# Nanobody variants against a Pseudomonas CdiI immunity protein domain

An aspartate on a loop, set among prolines and aromatic side chains, marked the site examined on the target, a CdiI immunity protein domain-containing protein from Pseudomonas.

Target sequence: MLPTPADIDALIGFLPQLYPNGVPIEAYTFKEPHPWPIYAKVVDDFYEQARKDCWLDIDYRPTADRLVSEPGAIEQASLAQLQSLVTYYVRGERFCDGHWGTMIAKGYVQRLLTRLAQLREAM

Starting nanobody: EVQLVESGGGLVQPGGSLTLSCAASGFSISLFLMAWYRQAPGKKRELVAFIFANGVKNYMDSVKGRFTISRDNAKNSVYLQMNSLRAEDTAVYYCAARRLSAKDLSWGQGTLVTVSS

This is the structural model for those sequences.
Amino acid sequence: MLPTPADIDALIGFLPQLYPNGVPIEAYTFKEPHPWPIYAKVVDDFYEQARKDCWLDIDYRPTADRLVSEPGAIEQASLAQLQSLVTYYVRGERFCDGHWGTMIAKGYVQRLLTRLAQLREAM
Amino acid sequence: EVQLVESGGGLVQPGGSLTLSCAASGFSISLFLMAWYRQAPGKKRELVAFIFANGVKNYMDSVKGRFTISRDNAKNSVYLQMNSLRAEDTAVYYCAARRLSAKDLSWGQGTLVTVSS
Repeated sequence: MLPTPADIDALIGFLPQLYPNGVPIEAYTFKEPHPWPIYAKVVDDFYEQARKDCWLDIDYRPTADRLVSEPGAIEQASLAQLQSLVTYYVRGERFCDGHWGTMIAKGYVQRLLTRLAQLREAM
Repeated sequence: EVQLVESGGGLVQPGGSLTLSCAASGFSISLFLMAWYRQAPGKKRELVAFIFANGVKNYMDSVKGRFTISRDNAKNSVYLQMNSLRAEDTAVYYCAARRLSAKDLSWGQGTLVTVSS
């Protein structure tokens, strides 16, 4: 049920790609006349990794909502709580165009992957 | 029945301001991308501004800094505040709604904005 070290390594490898020199990439563009995002390839690749079953928490909402609203919460999150946040990232696009881009731009993905790397080092 | 009804169009002088409203019925806009388009006489309908369900606002370059899109989910309405209006802003303005992942838009009937001295 929890992700393995290999699963964690595959996900945290996206940190420098999404945040070169600590700065978020431009996650999407638009093509007129369409008002929906066209995501960069690296964002699509990150989604494909993040949507794997090892990152799924079907009861993610209460934990994820707290992690994104409470200052400092992500930095203290357990692996299981980060699994909830990964699910929140993955599923949020189903309910809001641009969700992936917002999570990247506001630094939630950076904080998520940074914390995940810290936990990986302790394994 | 899904309906979008625009209002607030009219005649305004260059440099003036106007607020367009779009009232939605038959669905809740809370999970929808909402957009404003415009169509000038003899031209194709073009995108002006759009707002994601999470409130993130996007503007085409021609209106950036002059127009502001907003949403009020409680009133099931979307607005376009248009400032510093120019003659080239003259058009019929359309509200549009996009259900997530849909390739089609739902359209209103339009409201005419005329910018003339």

That aspartate, Asp97, lay between short helical stretches of the site, beside a loop spanning Tyr28 to Pro37. Numbering is sequential along each chain, not by an antibody scheme. All structures and effects were computed, and none was confirmed by experiment. Each design carried mutations in the nanobody and was compared with the template, the best design up to that point.

## 1. p.Ala53Leu

With p.Ala53Leu in CDR2, predicted affinity fell steeply. Alanine had rested against target Cys96, whereas the leucine design could not be placed reliably. There may have been too little room for a branched side chain.

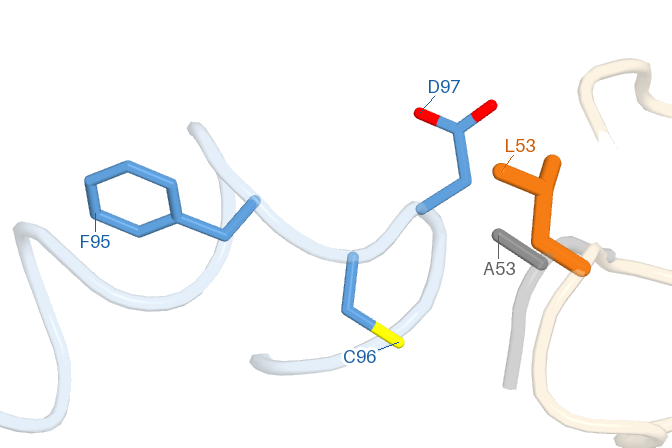
The p.Ala53Leu site, with the old side chain in gray, the new one in orange, and target Phe95, Cys96 and Asp97 in blue. Here and below, any dashes link polar atoms that lie close in one sampled model; some don't hold up in repeat predictions, and the text doesn't count them.

## 2. p.Asn58Asp

The CDR2 mutation p.Asn58Asp brought a large predicted loss. Asparagine had only grazed target Tyr28, yet aspartate left no dependable pose. So light a contact hardly explained the result, although a negative charge may have suited this aromatic surface poorly.

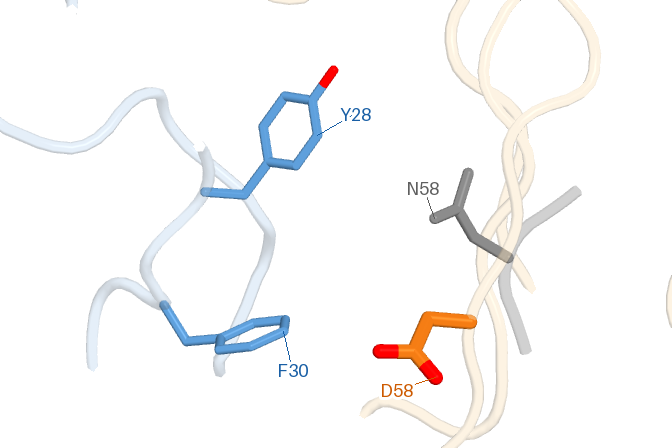
Mutation p.Asn58Asp beside target Tyr28 and Phe30.

## 3. p.Phe50Leu

Predicted affinity decreased sharply with p.Phe50Leu. The CDR2 ring had lain against target Phe30 and Pro35, and without it the complex was uncertain. Leucine, though hydrophobic, probably could not replace a flat aromatic face.

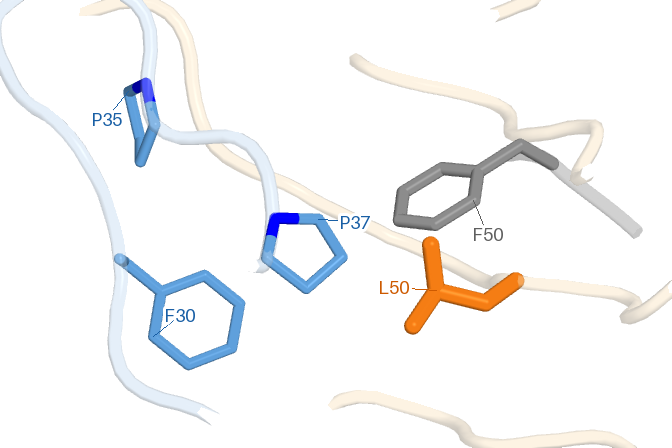
Mutation p.Phe50Leu with target Phe30, Pro35 and Pro37.

## 4. p.Ala53Met

The mutation p.Ala53Met was expected to hurt greatly. Alanine's contact with target Cys96 gave way to an unresolved arrangement. Flexible methionine fared like leucine, suggesting that size mattered more than branching.

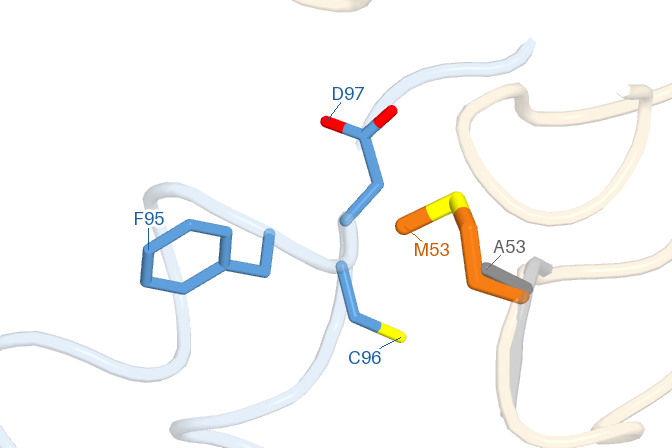
Mutation p.Ala53Met, overlaid on the template's pose, with target Phe95, Cys96 and Asp97.

## 5. p.Phe52Val

A large predicted loss followed p.Phe52Val. This CDR2 phenylalanine had bridged both parts of the site, touching target Tyr28 and Pro37 on one side and Asp97 and Gly98 on the other. Valine, presumably too short to span them, yielded no convincing complex.

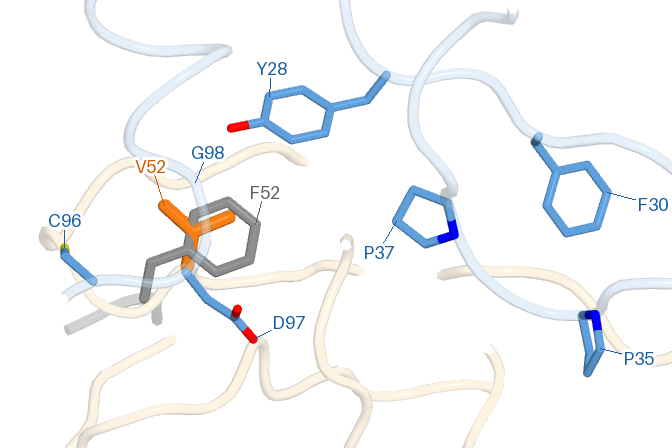
Mutation p.Phe52Val among target residues including Tyr28, Pro37, Asp97 and Gly98.

## 6. p.Arg98Gln

In CDR3, p.Arg98Gln made predicted affinity fall markedly. Arginine had leaned on target Trp36 and formed a salt bridge with Asp97. The glutamine design had no settled position, plausibly because a shorter, neutral side chain could not supply that charge pairing.

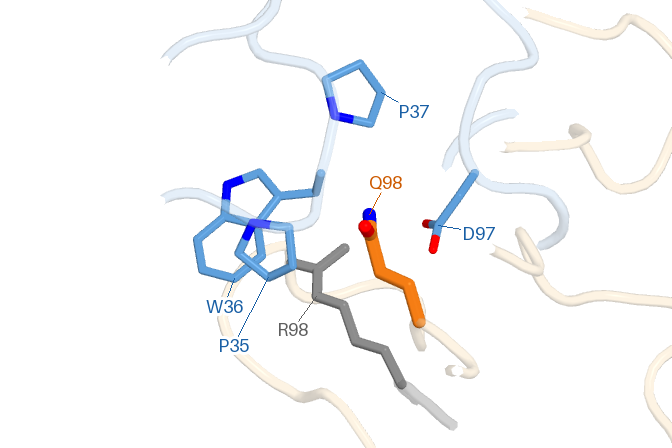
Mutation p.Arg98Gln with target Pro35, Trp36, Pro37 and Asp97.

## 7. p.Val56Ile

For p.Val56Ile, the predicted loss was large. This CDR2 valine had merely brushed target Tyr28 and Thr102, but an added methylene left the pose in doubt. The contacts offered no clear explanation.

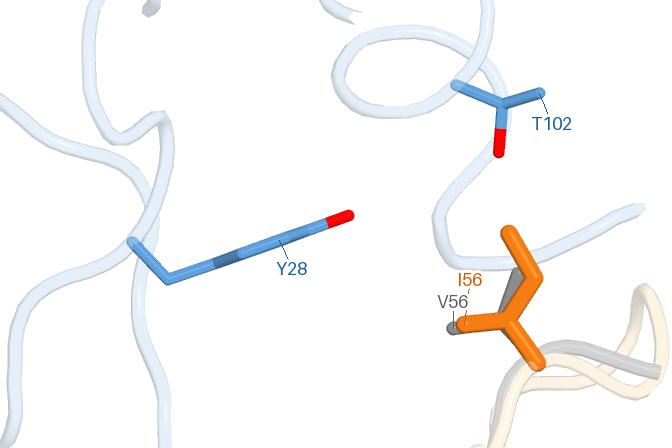
Mutation p.Val56Ile near target Tyr28 and Thr102.

## 8. p.Asn54Leu

The CDR2 mutation p.Asn54Leu was expected to hurt severely, and the starting nanobody remained the template. Asparagine had touched target Cys96 and hydrogen-bonded to Thr102. Leucine's side chain could make no such bond, perhaps explaining why no reliable complex emerged.

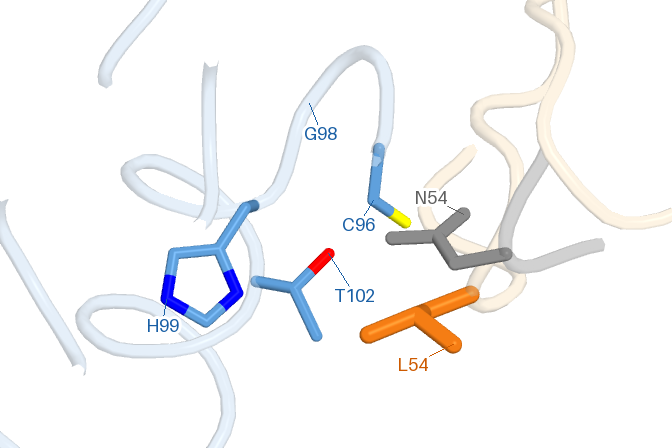
Mutation p.Asn54Leu with target Cys96, Gly98, His99 and Thr102.

## 9. p.Leu33Thr

With p.Leu33Thr in CDR1, predicted affinity rose steeply. Leucine had pressed against target Pro35 and Asp97. Threonine kept the proline contact and hydrogen-bonded to the aspartate, which probably preferred a polar partner to a hydrocarbon neighbour. This design became the template.

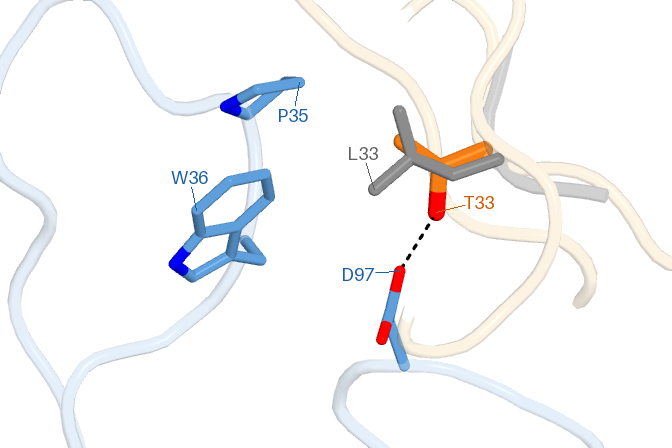
Mutation p.Leu33Thr with target Pro35, Trp36 and Asp97.

## 10. p.Leu100Pro

The CDR3 mutation p.Leu100Pro gave a predicted gain and was carried forward. Leucine had covered target Arg94, Phe95, Cys96 and Asp97, while proline in this model met only Cys96 and Asp97. Contacts alone did not explain the gain; a compact residue may have fitted the loop better.

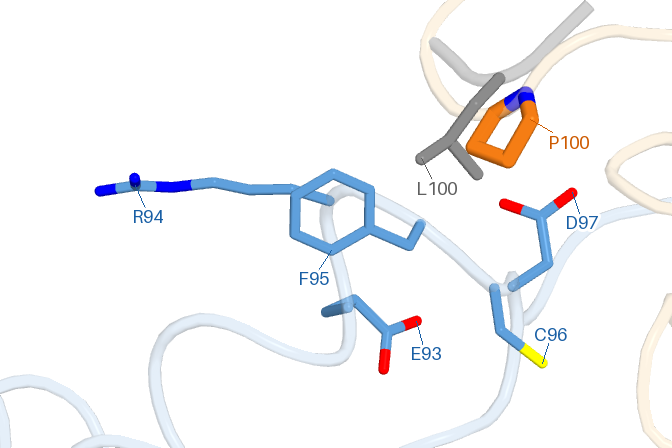
Mutation p.Leu100Pro alongside target Glu93 to Asp97.

## 11. p.Asn58His

Predicted affinity increased with p.Asn58His, which joined the template. By this stage asparagine had formed a hydrogen bond to target Tyr28. Histidine preserved it and also packed against Tyr28 and Phe30, suggesting that a polar ring suited this aromatic patch. An unfavorable approach between nanobody Glu46 and target Glu32 also disappeared.

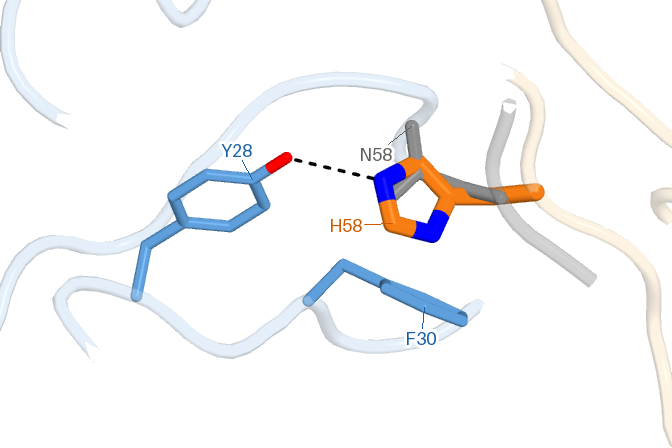
Mutation p.Asn58His beside target Tyr28 and Phe30.

## 12. p.Asn54Ser

The mutation p.Asn54Ser produced a predicted loss and was set aside. Serine scarcely reached target Cys96 and Thr102, giving up asparagine's packing and hydrogen bond, and nanobody Ala53 lost its contact with Cys96. Together with the leucine result, this implied that both reach and polarity mattered here.

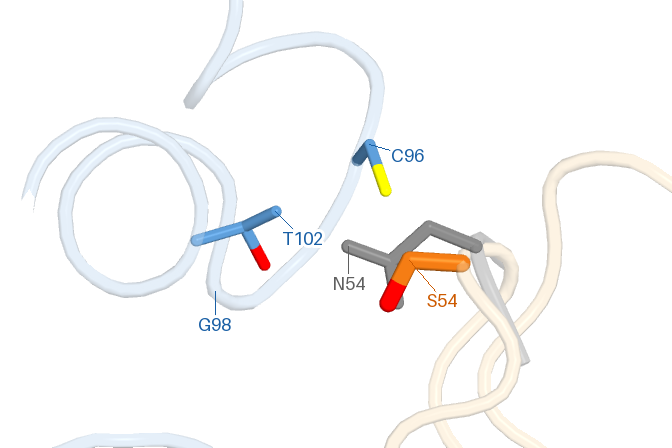
Mutation p.Asn54Ser with target Cys96, Gly98 and Thr102.

## 13. p.Phe50Tyr, p.Ala53Tyr and p.Ala102Trp

Combining p.Phe50Tyr, p.Ala53Tyr and p.Ala102Trp decreased predicted affinity greatly. In the template, Phe50 had contacted target Phe30 and Pro35, Ala53 had met Cys96, and CDR3 Ala102 had skimmed Trp36. The new design lacked a credible pose. Crowding at position 53 would fit the earlier results, but no mutation was tested alone.

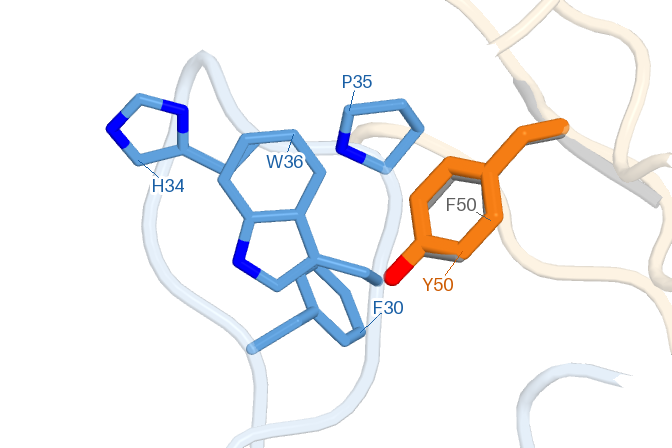
Mutation p.Phe50Tyr, overlaid on the template's pose, with target Phe30, His34, Pro35 and Trp36.

## 14. p.Phe52Asp, p.Pro100Lys and p.Lys103Ser

Together, p.Phe52Asp, p.Pro100Lys and p.Lys103Ser were expected to hurt substantially. Phe52 had bridged the site, Pro100 in this template had lain along target Arg94 to Asp97, and CDR3 Lys103 had hardly reached Trp36. No trustworthy complex resulted. A carboxylate near target Asp97 may have been repelled, though the effects could not be separated.

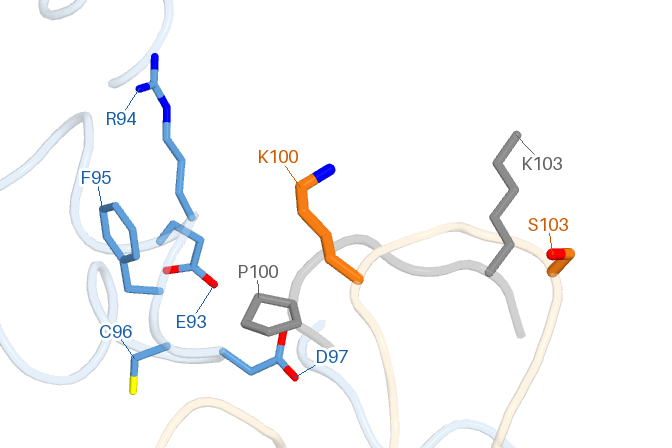
Mutations p.Pro100Lys and p.Lys103Ser, overlaid on the template's pose, with target Glu93 to Asp97.

## 15. p.Leu31Trp, p.Phe52Arg and p.Leu105Met

With p.Leu31Trp, p.Phe52Arg and p.Leu105Met, predicted affinity fell far below that of the template, which was retained. CDR1 Leu31 had grazed target Phe95, Phe52 had reached from Tyr28 across to Asp97, and CDR3 Leu105 had rested on Pro35. The new design's placement was uncertain. Removal of the Phe52 ring was a plausible but unisolated cause.

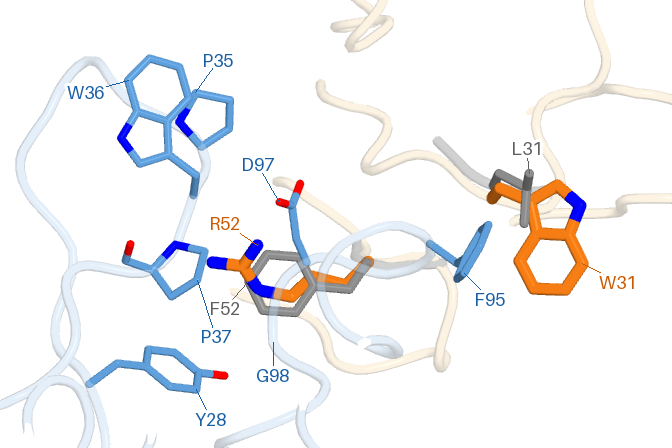
Mutations p.Phe52Arg and p.Leu31Trp, overlaid on the template's pose, with target residues including Tyr28, Pro37, Phe95 and Asp97.

## 16. p.Phe50Trp, p.Pro100Ala and p.Ser101Gly

Jointly, p.Phe50Trp, p.Pro100Ala and p.Ser101Gly were expected to help, and all were kept. Tryptophan maintained the packing against target Phe30 and Pro35. Alanine held Phe95 and Cys96 but released Arg94 and Asp97, while glycine, like serine, only brushed Asp97. Target Phe30 gained a contact with nanobody Phe52 and lost one with Met60. A broader ring or a more pliable CDR3 may have contributed, but neither was isolated.

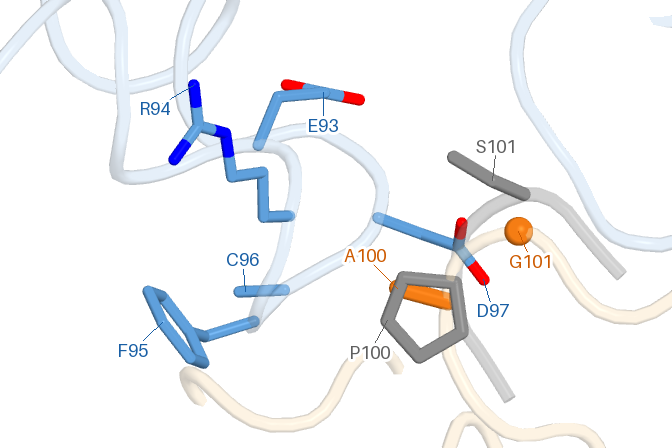
Mutations p.Pro100Ala and p.Ser101Gly alongside target Glu93 to Asp97.

## The resulting interface

Design 16 was the best overall, with a confidently modelled interface and a large predicted gain over the start. It carried p.Leu33Thr, p.Phe50Trp, p.Asn58His, p.Leu100Ala and p.Ser101Gly.

Final nanobody: EVQLVESGGGLVQPGGSLTLSCAASGFSISLFTMAWYRQAPGKKRELVAWIFANGVKHYMDSVKGRFTISRDNAKNSVYLQMNSLRAEDTAVYYCAARRAGAKDLSWGQGTLVTVSS

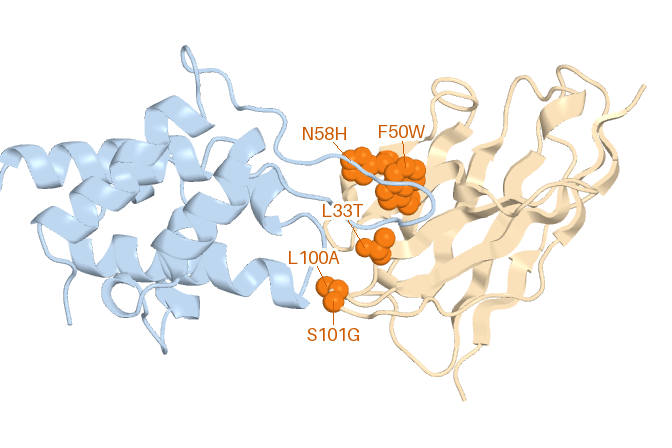
The whole final complex, with the target in pale blue, the nanobody in pale orange and side chains that differ from the start as orange spheres.

The predictions favored polar partners for target Asp97: a small hydrogen-bonding residue at nanobody position 33 and arginine at 98. Against the target's aromatic, proline-rich loop, they favored rings, with phenylalanine or tryptophan at 50, phenylalanine at 52 and histidine at 58. Near target Cys96, they favored alanine at 53, a compact residue at 100, and asparagine at 54 to reach Thr102. Framework Tyr37, Leu47 and Met60, never varied, met target Pro33, Pro35 and Glu32 respectively.

The predictions argued against bulk at nanobody position 53, isoleucine at 56 and aspartate at 58, and against giving up the rings at 50 and 52, the amide at 54 or the positive charge at 98.